# Refining a minibinder against Ruminococcus ribonuclease Z

A tyrosine on a helix marks one side of this site on ribonuclease Z from Ruminococcus. Beside it lie an exposed beta strand and a loop containing glycine, asparagines and isoleucines. The binder is a minibinder of 77 residues. Every structure and effect described here comes from structure prediction, and no binding was measured.

Target sequence, possibly one domain of the protein: MKLIVCLENNNGVIFNKRRVSSDKKVTKKIIELTQGKKLWVSYYTQELFIGKNINKTRLVISNSFFKKAGESDYVFVENNMPENLDDCSELIIFRWNRDYPSDLKFDFDYLQRFELVSTEKFKGNSHDEITEEHYTKKIER

Starting binder: MEGWQIIYVEIEYRGKEYLLKLAVNVSEDGESIEIVILEIDEEEFPPESKEDALRILKDIFSRDFKRDPNMTIRFAN

Here is the predicted structure of the unmutated complex.
Amino acid sequence: MKLIVCLENNNGVIFNKRRVSSDKKVTKKIIELTQGKKLWVSYYTQELFIGKNINKTRLVISNSFFKKAGESDYVFVENNMPENLDDCSELIIFRWNRDYPSDLKFDFDYLQRFELVSTEKFKGNSHDEITEEHYTKKIER
Amino acid sequence: MEGWQIIYVEIEYRGKEYLLKLAVNVSEDGESIEIVILEIDEEEFPPESKEDALRILKDIFSRDFKRDPNMTIRFAN
């Protein structure tokens, strides 16, 4: 699976059962990224996508998507955190570049097994600068 | 279906998982949602009647989506 996550500066995702932040341009970029593929989201996360133009993204709502997502599928992680990244071939990280309070973190040492392959900075709808990073598994020799 | 969006939803009912294919239409103001059940991946959803099935699904969706819109749910056929 290919994992998507949005992080504040201390790798936080959730505070008090709500996402630390959101941005309509990040949602749009996720839809563009997932065209022609399955995008697995939780029941909480679906609210960002329902009623939006999702084009050819196949939105699948499930609270157990880590057990079901295939190799070519995307999972957008907010309130449902995996136990490990063993089944992830790619990471797509959107960085808010802000400090927000959080009580759920993306607490993985992902740089041990993943390498940054691209980065892009852009202005969001409600954020001055968002950083989009793409990672792939390191090639073992 | 004009203004409709296809989504898939996995539900759990009495220890069994069901994958539903839905057509959804959210009003422009976001206050109402219409849901049409297009497919269920199991031959038989556990309720004995369509009316009971719709009541159970409405309860599940209201609970799990935690939204307070006007919600209507029906089967496609």
């Amino acid at each position: 699976m290919k994992l998507i996550v949005c992080l504040e500066n201390n790798n936080g995702v959730i505070f008090n059962k709500r996402r630390v932040s959101s941005d309509k341009k990040v949602t749009k970029k996720i839809i563009e990224l997932t065209q022609g593929k399955k995008l697995w989201v939780s029941y909480y996360t679906q609210e960002l996508f329902i009623g939006k133009n999702i084009n050819k993204t196949r939105l699948v709502i499930s609270n157990s998507f880590f057990k079901k997502a295939g190799e070519s599928d995307y999972v957008f992680v907010e309130n449902n955190m995996p136990e490990n990244l063993d089944d992830c071939s790619e990471l797509i990280i959107f960085r808010w570049n802000r400090d927000y309070p959080s009580d759920l973190k993306f607490d993985f040492d992902y740089l041990q097994r993943f390498e940054l392959v691209s980065t892009e900075k852009f202005k969001g709808n409600s954020h001055d600068e968002i950083t989009e990073e793409h990672y792939t598994k390191k090639i073992e020799r | 279906m004009e203004g409709w969006q296809i989504i898939y939803v996995e539900i759990e009912y009495r220890g069994k998982e069901y994958l539903l294919k839905l057509a959804v239409n959210v009003s422009e103001d976001g206050e109402s949602i219409e849901i049409v059940i297009l497919e269920i991946d199991e031959e038989e959803f556990p309720p004995e009647s369509k009316e009971d099935a719709l009541r159970i699904l409405k309860d599940i969706f209201s609970r799990d989506f935690k939204r307070d819109p006007n919600m209507t749910i029906r089967f496609a056929n």

The binder's first strand pairs with the target's exposed strand through backbone hydrogen bonds, from binder Y8 and E10 to target L59 and I61. Binder V9 and D64 rest against the tyrosine, target Y43, while binder Q5, I7 and V26 meet the loop around target I50 and G51. Binder E10 and E17 form salt bridges with target K68.

Each variant is built from and compared with the reference, the best design so far.

## 1. Y8->W/V9->L/E10->H/I11->E

With Y8->W/V9->L/E10->H/I11->E, all in the first strand, computed binding goes down, and the start remains the reference. Binder W8 and L9 keep their predecessors' contacts, and E11 gains a hydrogen bond to target Y43. H10 reaches target W40 but gives up the salt bridge to K68 and the hydrogen bonds to S64 and Y43. Losing that charge pair is a plausible cause, though the four substitutions cannot be separated.

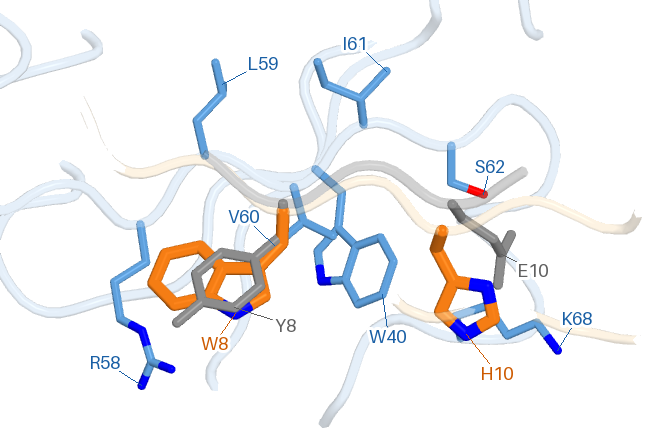
E10->H and Y8->W near target W40, R58, V60, S62 and K68, with old side chains in gray, new ones in orange and target residues in blue. Throughout, dashed lines are the polar contacts of just the one model drawn; only those that persist from model to model count as bonds in the text.

## 2. Q5->E

Q5->E, early in the first strand, increases predicted affinity and gives a new reference. The glutamine hydrogen-bonds to the backbone of target G51 and K52. Glutamate extends this bonding to N53 and I54 and settles against G51, I54 and N55, while binder W4 and I6 gain backbone hydrogen bonds to target N55. A carboxylate accepts hydrogen bonds at both oxygens, which probably suits the loop's backbone NH groups.

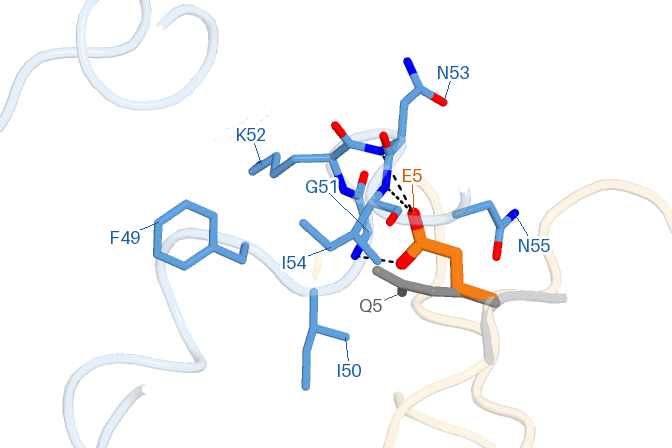
Q5->E beside target residues F49 through N55.

## 3. E5->Q/F65->L

E5->Q/F65->L scores level with the reference and is not kept. Binder Q5 bonds only to the backbone of target K52, and its neighbors lose their bonds to N55. In a binder loop, L65 gives up the phenylalanine's contacts with target Y43, Q46 and I61. Meanwhile, binder I60 gains contact with target Y43, and binder F61 with Q46 and I50. These helix contacts may compensate, which would explain why returning to glutamine shows no net cost here.

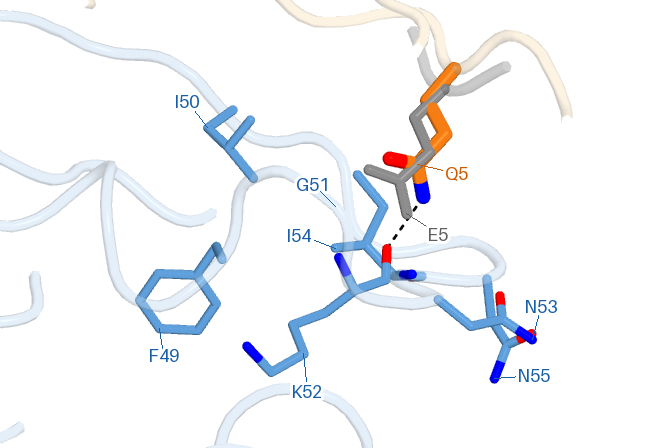
E5->Q beside target residues F49 through N55.

## 4. Y8->E

Y8->E leaves computed binding about the same, so tyrosine stays. The ring lies against target R58 and V60, whereas glutamate forms a salt bridge with R58 and still touches V60. Both keep the backbone bonds to target L59 and I61. This strand position appears to accept either aromatic packing or a charge pair.

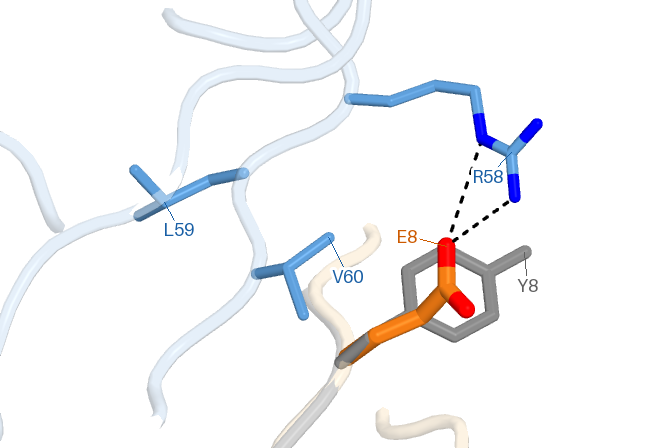
Y8->E opposite target R58, L59 and V60.

## 5. I33->Y

I33->Y, in the third strand, is computed to be neutral and is set aside. Both side chains only graze target I50, and binder V26 loses contact with target G51. The larger ring finds no additional target surface to cover.

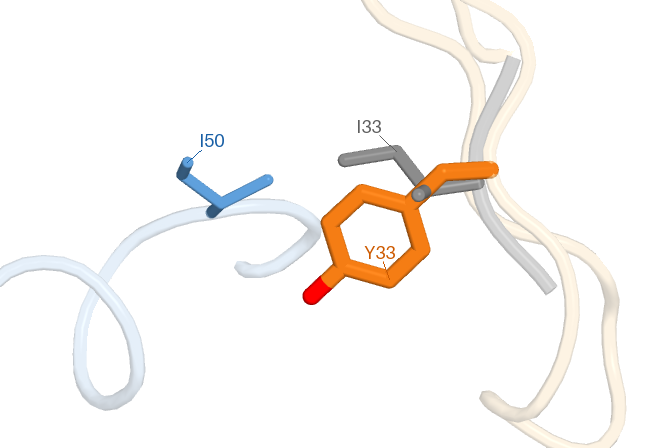
I33->Y near target I50.

## 6. E31->K/D64->G

E31->K/D64->G scores above the reference and replaces it. Binder loop position 31 makes no lasting target contact with either side chain. In the binder helix, D64 leans on target Y43, while G64 just brushes Q46 and E47.

The surrounding contacts shift. Binder I60 meets target Y43 as V9 leaves it, binder F61 meets target Q46 as F65 leaves it, and binder E5 adds contact with target N53. Removing an aspartate near the acidic target E47 may help the helix settle, but neither substitution is tested alone.

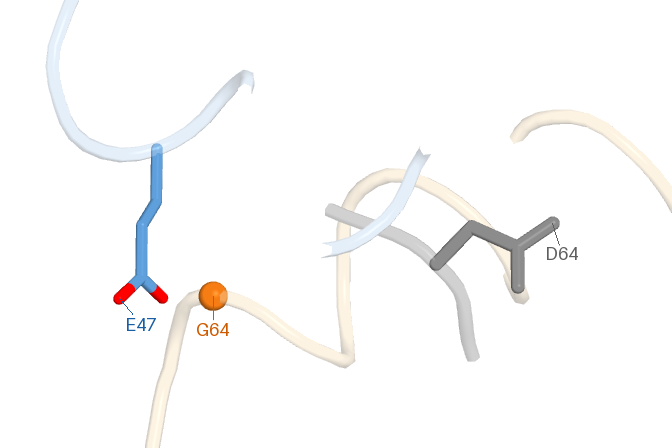
D64->G near target E47, with the old binder laid onto the new pose.

## 7. I6->N/I7->W/V26->L

With I6->N/I7->W/V26->L, predicted affinity decreases sharply, and the variant is dropped. Binder I7 sits against target I50 and L59, and tryptophan adds Q46, F49 and I61. However, binder N6 loses the backbone bond to target N55, and L26 loses contact with G51. Binder E5 also stops nestling against target I54 and N55, and F61 leaves I50. The bulky indole may wedge the surfaces apart, although the polar N6 could also contribute. A side chain can touch more of the target while the interface around it loosens.

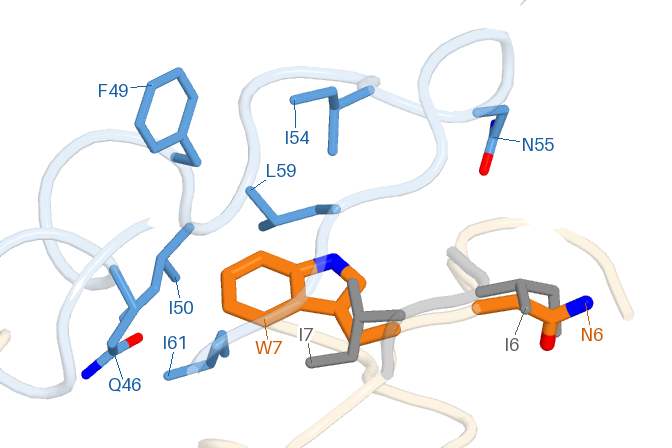
I7->W and I6->N among target Q46, F49, I50, N55, L59 and I61.

## 8. V26->L/I33->L/E43->N

V26->L/I33->L/E43->N is about equal by the score, and the reference stands. Like valine, binder L26 touches target I50 and G51. L33 skims I50, and binder loop position 43 stays off the interface. Binder F65 gains contact with target E47 and I50, and K66 gains a backbone bond to E47, while E5 packs less against N53 and I7 leaves I50. Since L26 is tolerated here, suspicion for variant 7 falls mainly on positions 6 and 7.

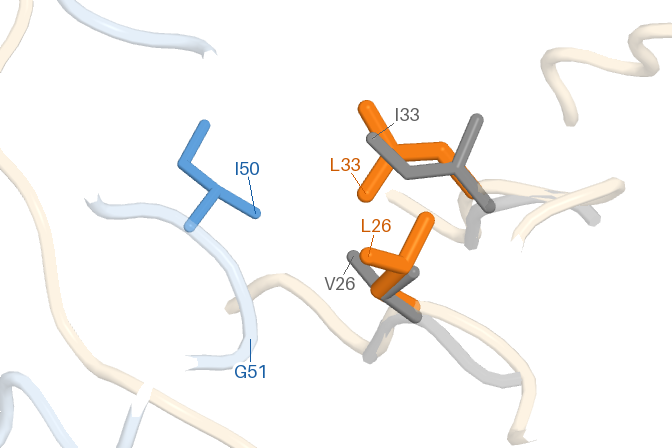
V26->L and I33->L near target I50 and G51.

## 9. E5->I/G64->A

E5->I/G64->A is computed to be unfavorable and is discarded. Binder I5 lies against target I50, I54 and N55, but its hydrocarbon side chain cannot replace glutamate's hydrogen bonds to the loop. Binder A64 makes firmer contact with target E47, and I7 loses target I50. The missing hydrogen bonds are a likely cause, though alanine may share the responsibility.

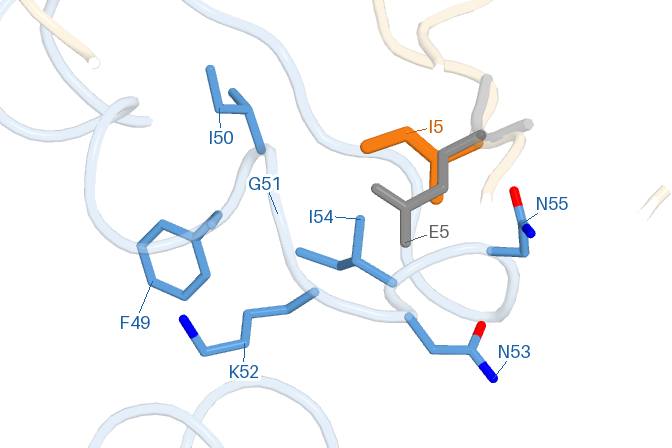
E5->I beside target residues F49 through N55.

## 10. I11->V

I11->V, in the first strand, scores below the reference, so isoleucine stays. Both residues make only glancing contact with target Y43. The contacts do not explain why losing one methyl group matters.

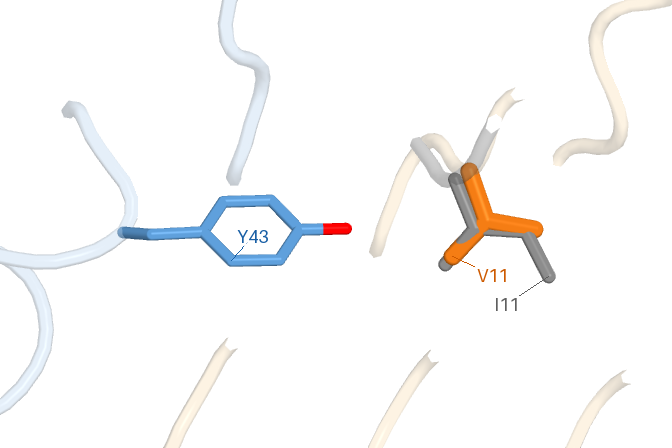
I11->V near target Y43.

## 11. E5->D

E5->D leaves predicted affinity essentially unchanged, and glutamate is retained. The shorter aspartate loses target G51 but keeps the bonds to the backbone of N53 and I54 and adds one to N55. Elsewhere, binder E17 loses a hydrogen bond to target S64. The carboxylate seems to matter more than the length of the side chain carrying it.

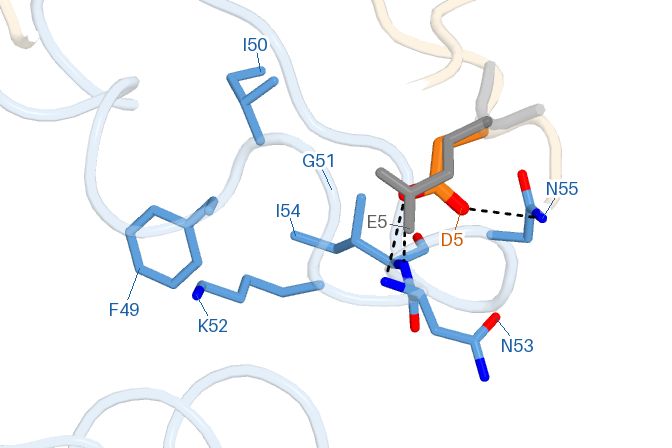
E5->D beside target residues F49 through N55.

## 12. I6->A

I6->A is inferior by the score and is not adopted. Binder I6 makes a backbone hydrogen bond to target N55, which A6 hardly reaches. Alanine has the same backbone groups, so the effect is presumably indirect: beta-branched isoleucine favors strand geometry and may hold the backbone in place. Asparagine loses the same bond in variant 7.

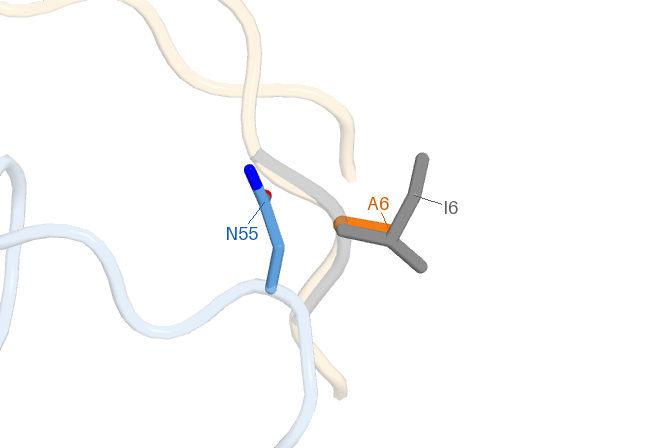
I6->A next to target N55.

## 13. W4->Y/I35->V/E44->D/K58->R

With W4->Y/I35->V/E44->D/K58->R, computed binding goes up, and all four substitutions enter the reference. Binder W4 has a backbone bond to target N55, whereas Y4 only brushes it in this model. Binder positions 35, 44 and 58, in a strand, a loop and the helix, make no consistent target contact before or after. The interface offers no explanation for the gain.

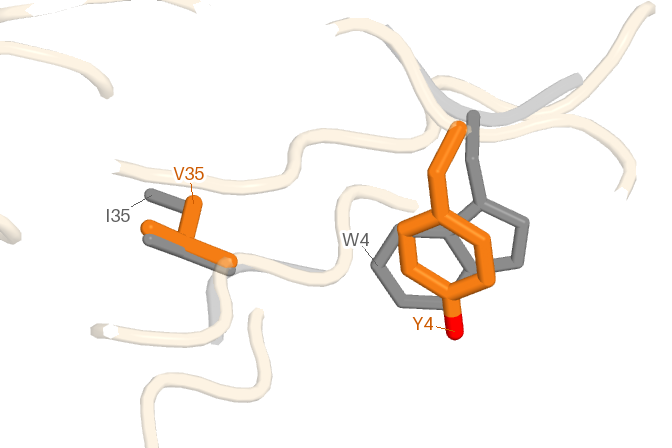
W4->Y and I35->V, with no target residue close enough to be drawn.

## 14. I33->L/L54->I/D68->P

I33->L/L54->I/D68->P is superior by the score and becomes the reference. Binder position 33 still only grazes target I50, and binder positions 54 and 68 remain off the interface. The contacts change around the end of the binder helix: G64 gains a backbone bond to target Q46, F65 meets E47 and K66 meets R18, while binder I60 lets go of Q46. Proline restricts the backbone and may shape this loop, but its effect is not isolated.

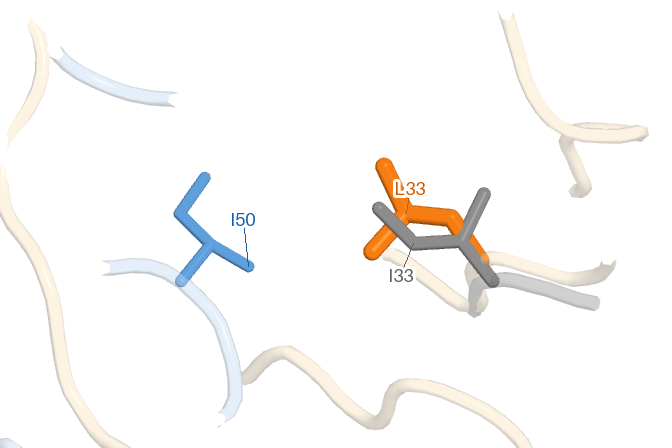
I33->L near target I50.

## 15. E5->D/E17->R/L19->E/L33->V

E5->D/E17->R/L19->E/L33->V decreases predicted affinity and is not carried forward. Binder D5 still bonds to the target loop. In the second strand, R17 trades the salt bridge with target K68 for a hydrogen bond to S64, and E19 replaces a faint contact with target V60 by a salt bridge to R58. Binder V33 drifts from target I50, and G64 loses its bond to Q46. Because E5->D alone is neutral in variant 11, the other substitutions are likelier causes, especially the positive charge placed near target K68.

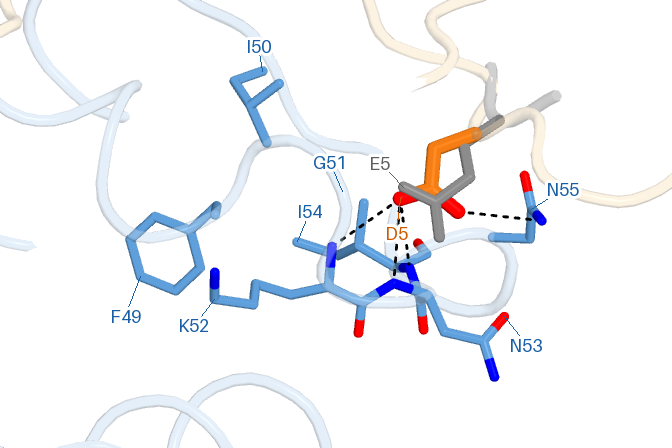
E5->D beside target residues F49 through N55.

## 16. M1->L/E28->K/K50->R/M71->I

With M1->L/E28->K/K50->R/M71->I, computed binding holds steady, and the reference is unchanged. These binder positions lie in loops, the helix and the fourth strand. None has a persistent target contact before or after, which is consistent with the outcome.

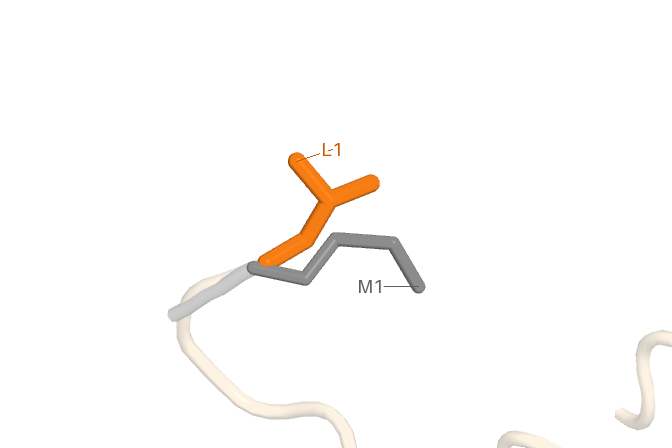
M1->L, with no target residue close enough to be drawn.

## 17. E5->K/E10->D/E17->R

E5->K/E10->D/E17->R scores below the reference and is dropped. Binder K5 touches target K52 and I54 but makes none of glutamate's hydrogen bonds, and I6 loses its bond to N55. Binder D10 keeps the bonds to target Y43, I61 and S62 yet no longer reaches K68, while R17 again exchanges K68 for S64. Losing the loop bonds along with both salt bridges to K68 probably explains the decline, in unknown proportions.

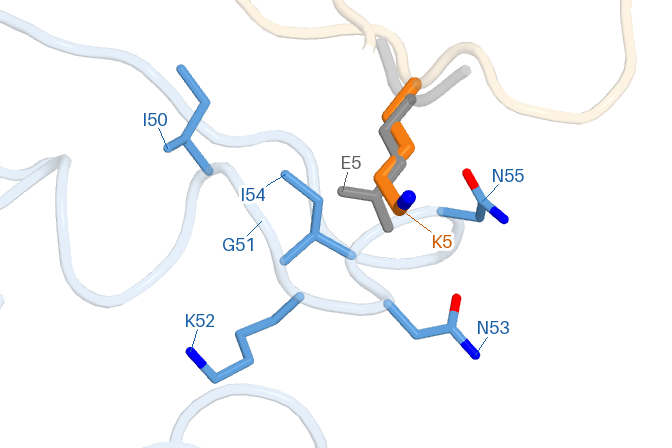
E5->K beside target residues I50 through N55.

## The final design

The best design is variant 14, which scores far above the start and has a confidently predicted interface. It carries W4->Y/Q5->E/E31->K/I33->L/I35->V/E44->D/L54->I/K58->R/D64->G/D68->P.

Final binder: MEGYEIIYVEIEYRGKEYLLKLAVNVSEDGKSLEVVILEIDEEDFPPESKEDAIRILRDIFSRGFKRPPNMTIRFAN

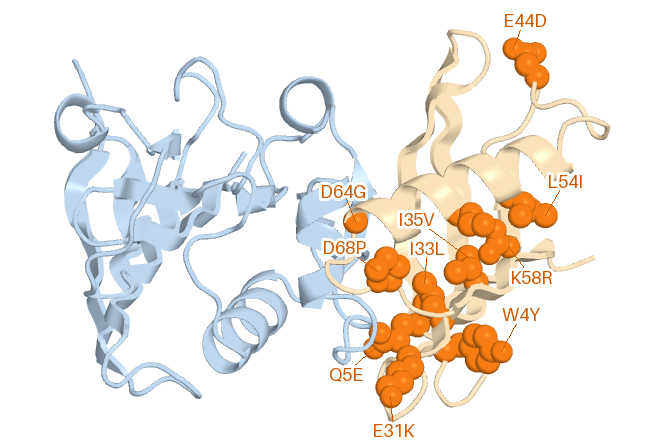
The final complex, with the target in pale blue, the binder in pale orange and the side chains that differ from the start as orange spheres.

## What this target wants from a binder

The predictions favor a binder strand paired with target L59 and I61, with acidic side chains toward both ends. The clearest evidence is at binder position 5, where glutamate or aspartate bonds to the backbone of the target's G51 to N55 loop. At the other end, binder E10 and E17 pair with target K68. Every variant that replaces either one scores lower, though always alongside other substitutions.

Between these ends, the favored design uses medium-sized hydrophobic residues at binder positions 7 and 26 against target I50. Position 8 takes tyrosine or glutamate opposite target R58. Isoleucine is preferred over alanine at position 6 and over valine at 11, despite little side-chain contact.

On the target helix, binder I60, F61 and F65 supply hydrophobic contact with Y43, Q46 and E47, next to a glycine at 64 whose backbone bonds to Q46. Some gains come with grouped substitutions largely outside the interface and cannot be assigned to one residue.

The predictions argue against isoleucine or lysine at binder position 5, arginine facing target K68, and above all the combination that puts asparagine at 6 and tryptophan at 7. Each of these cautions rests on variants with several substitutions.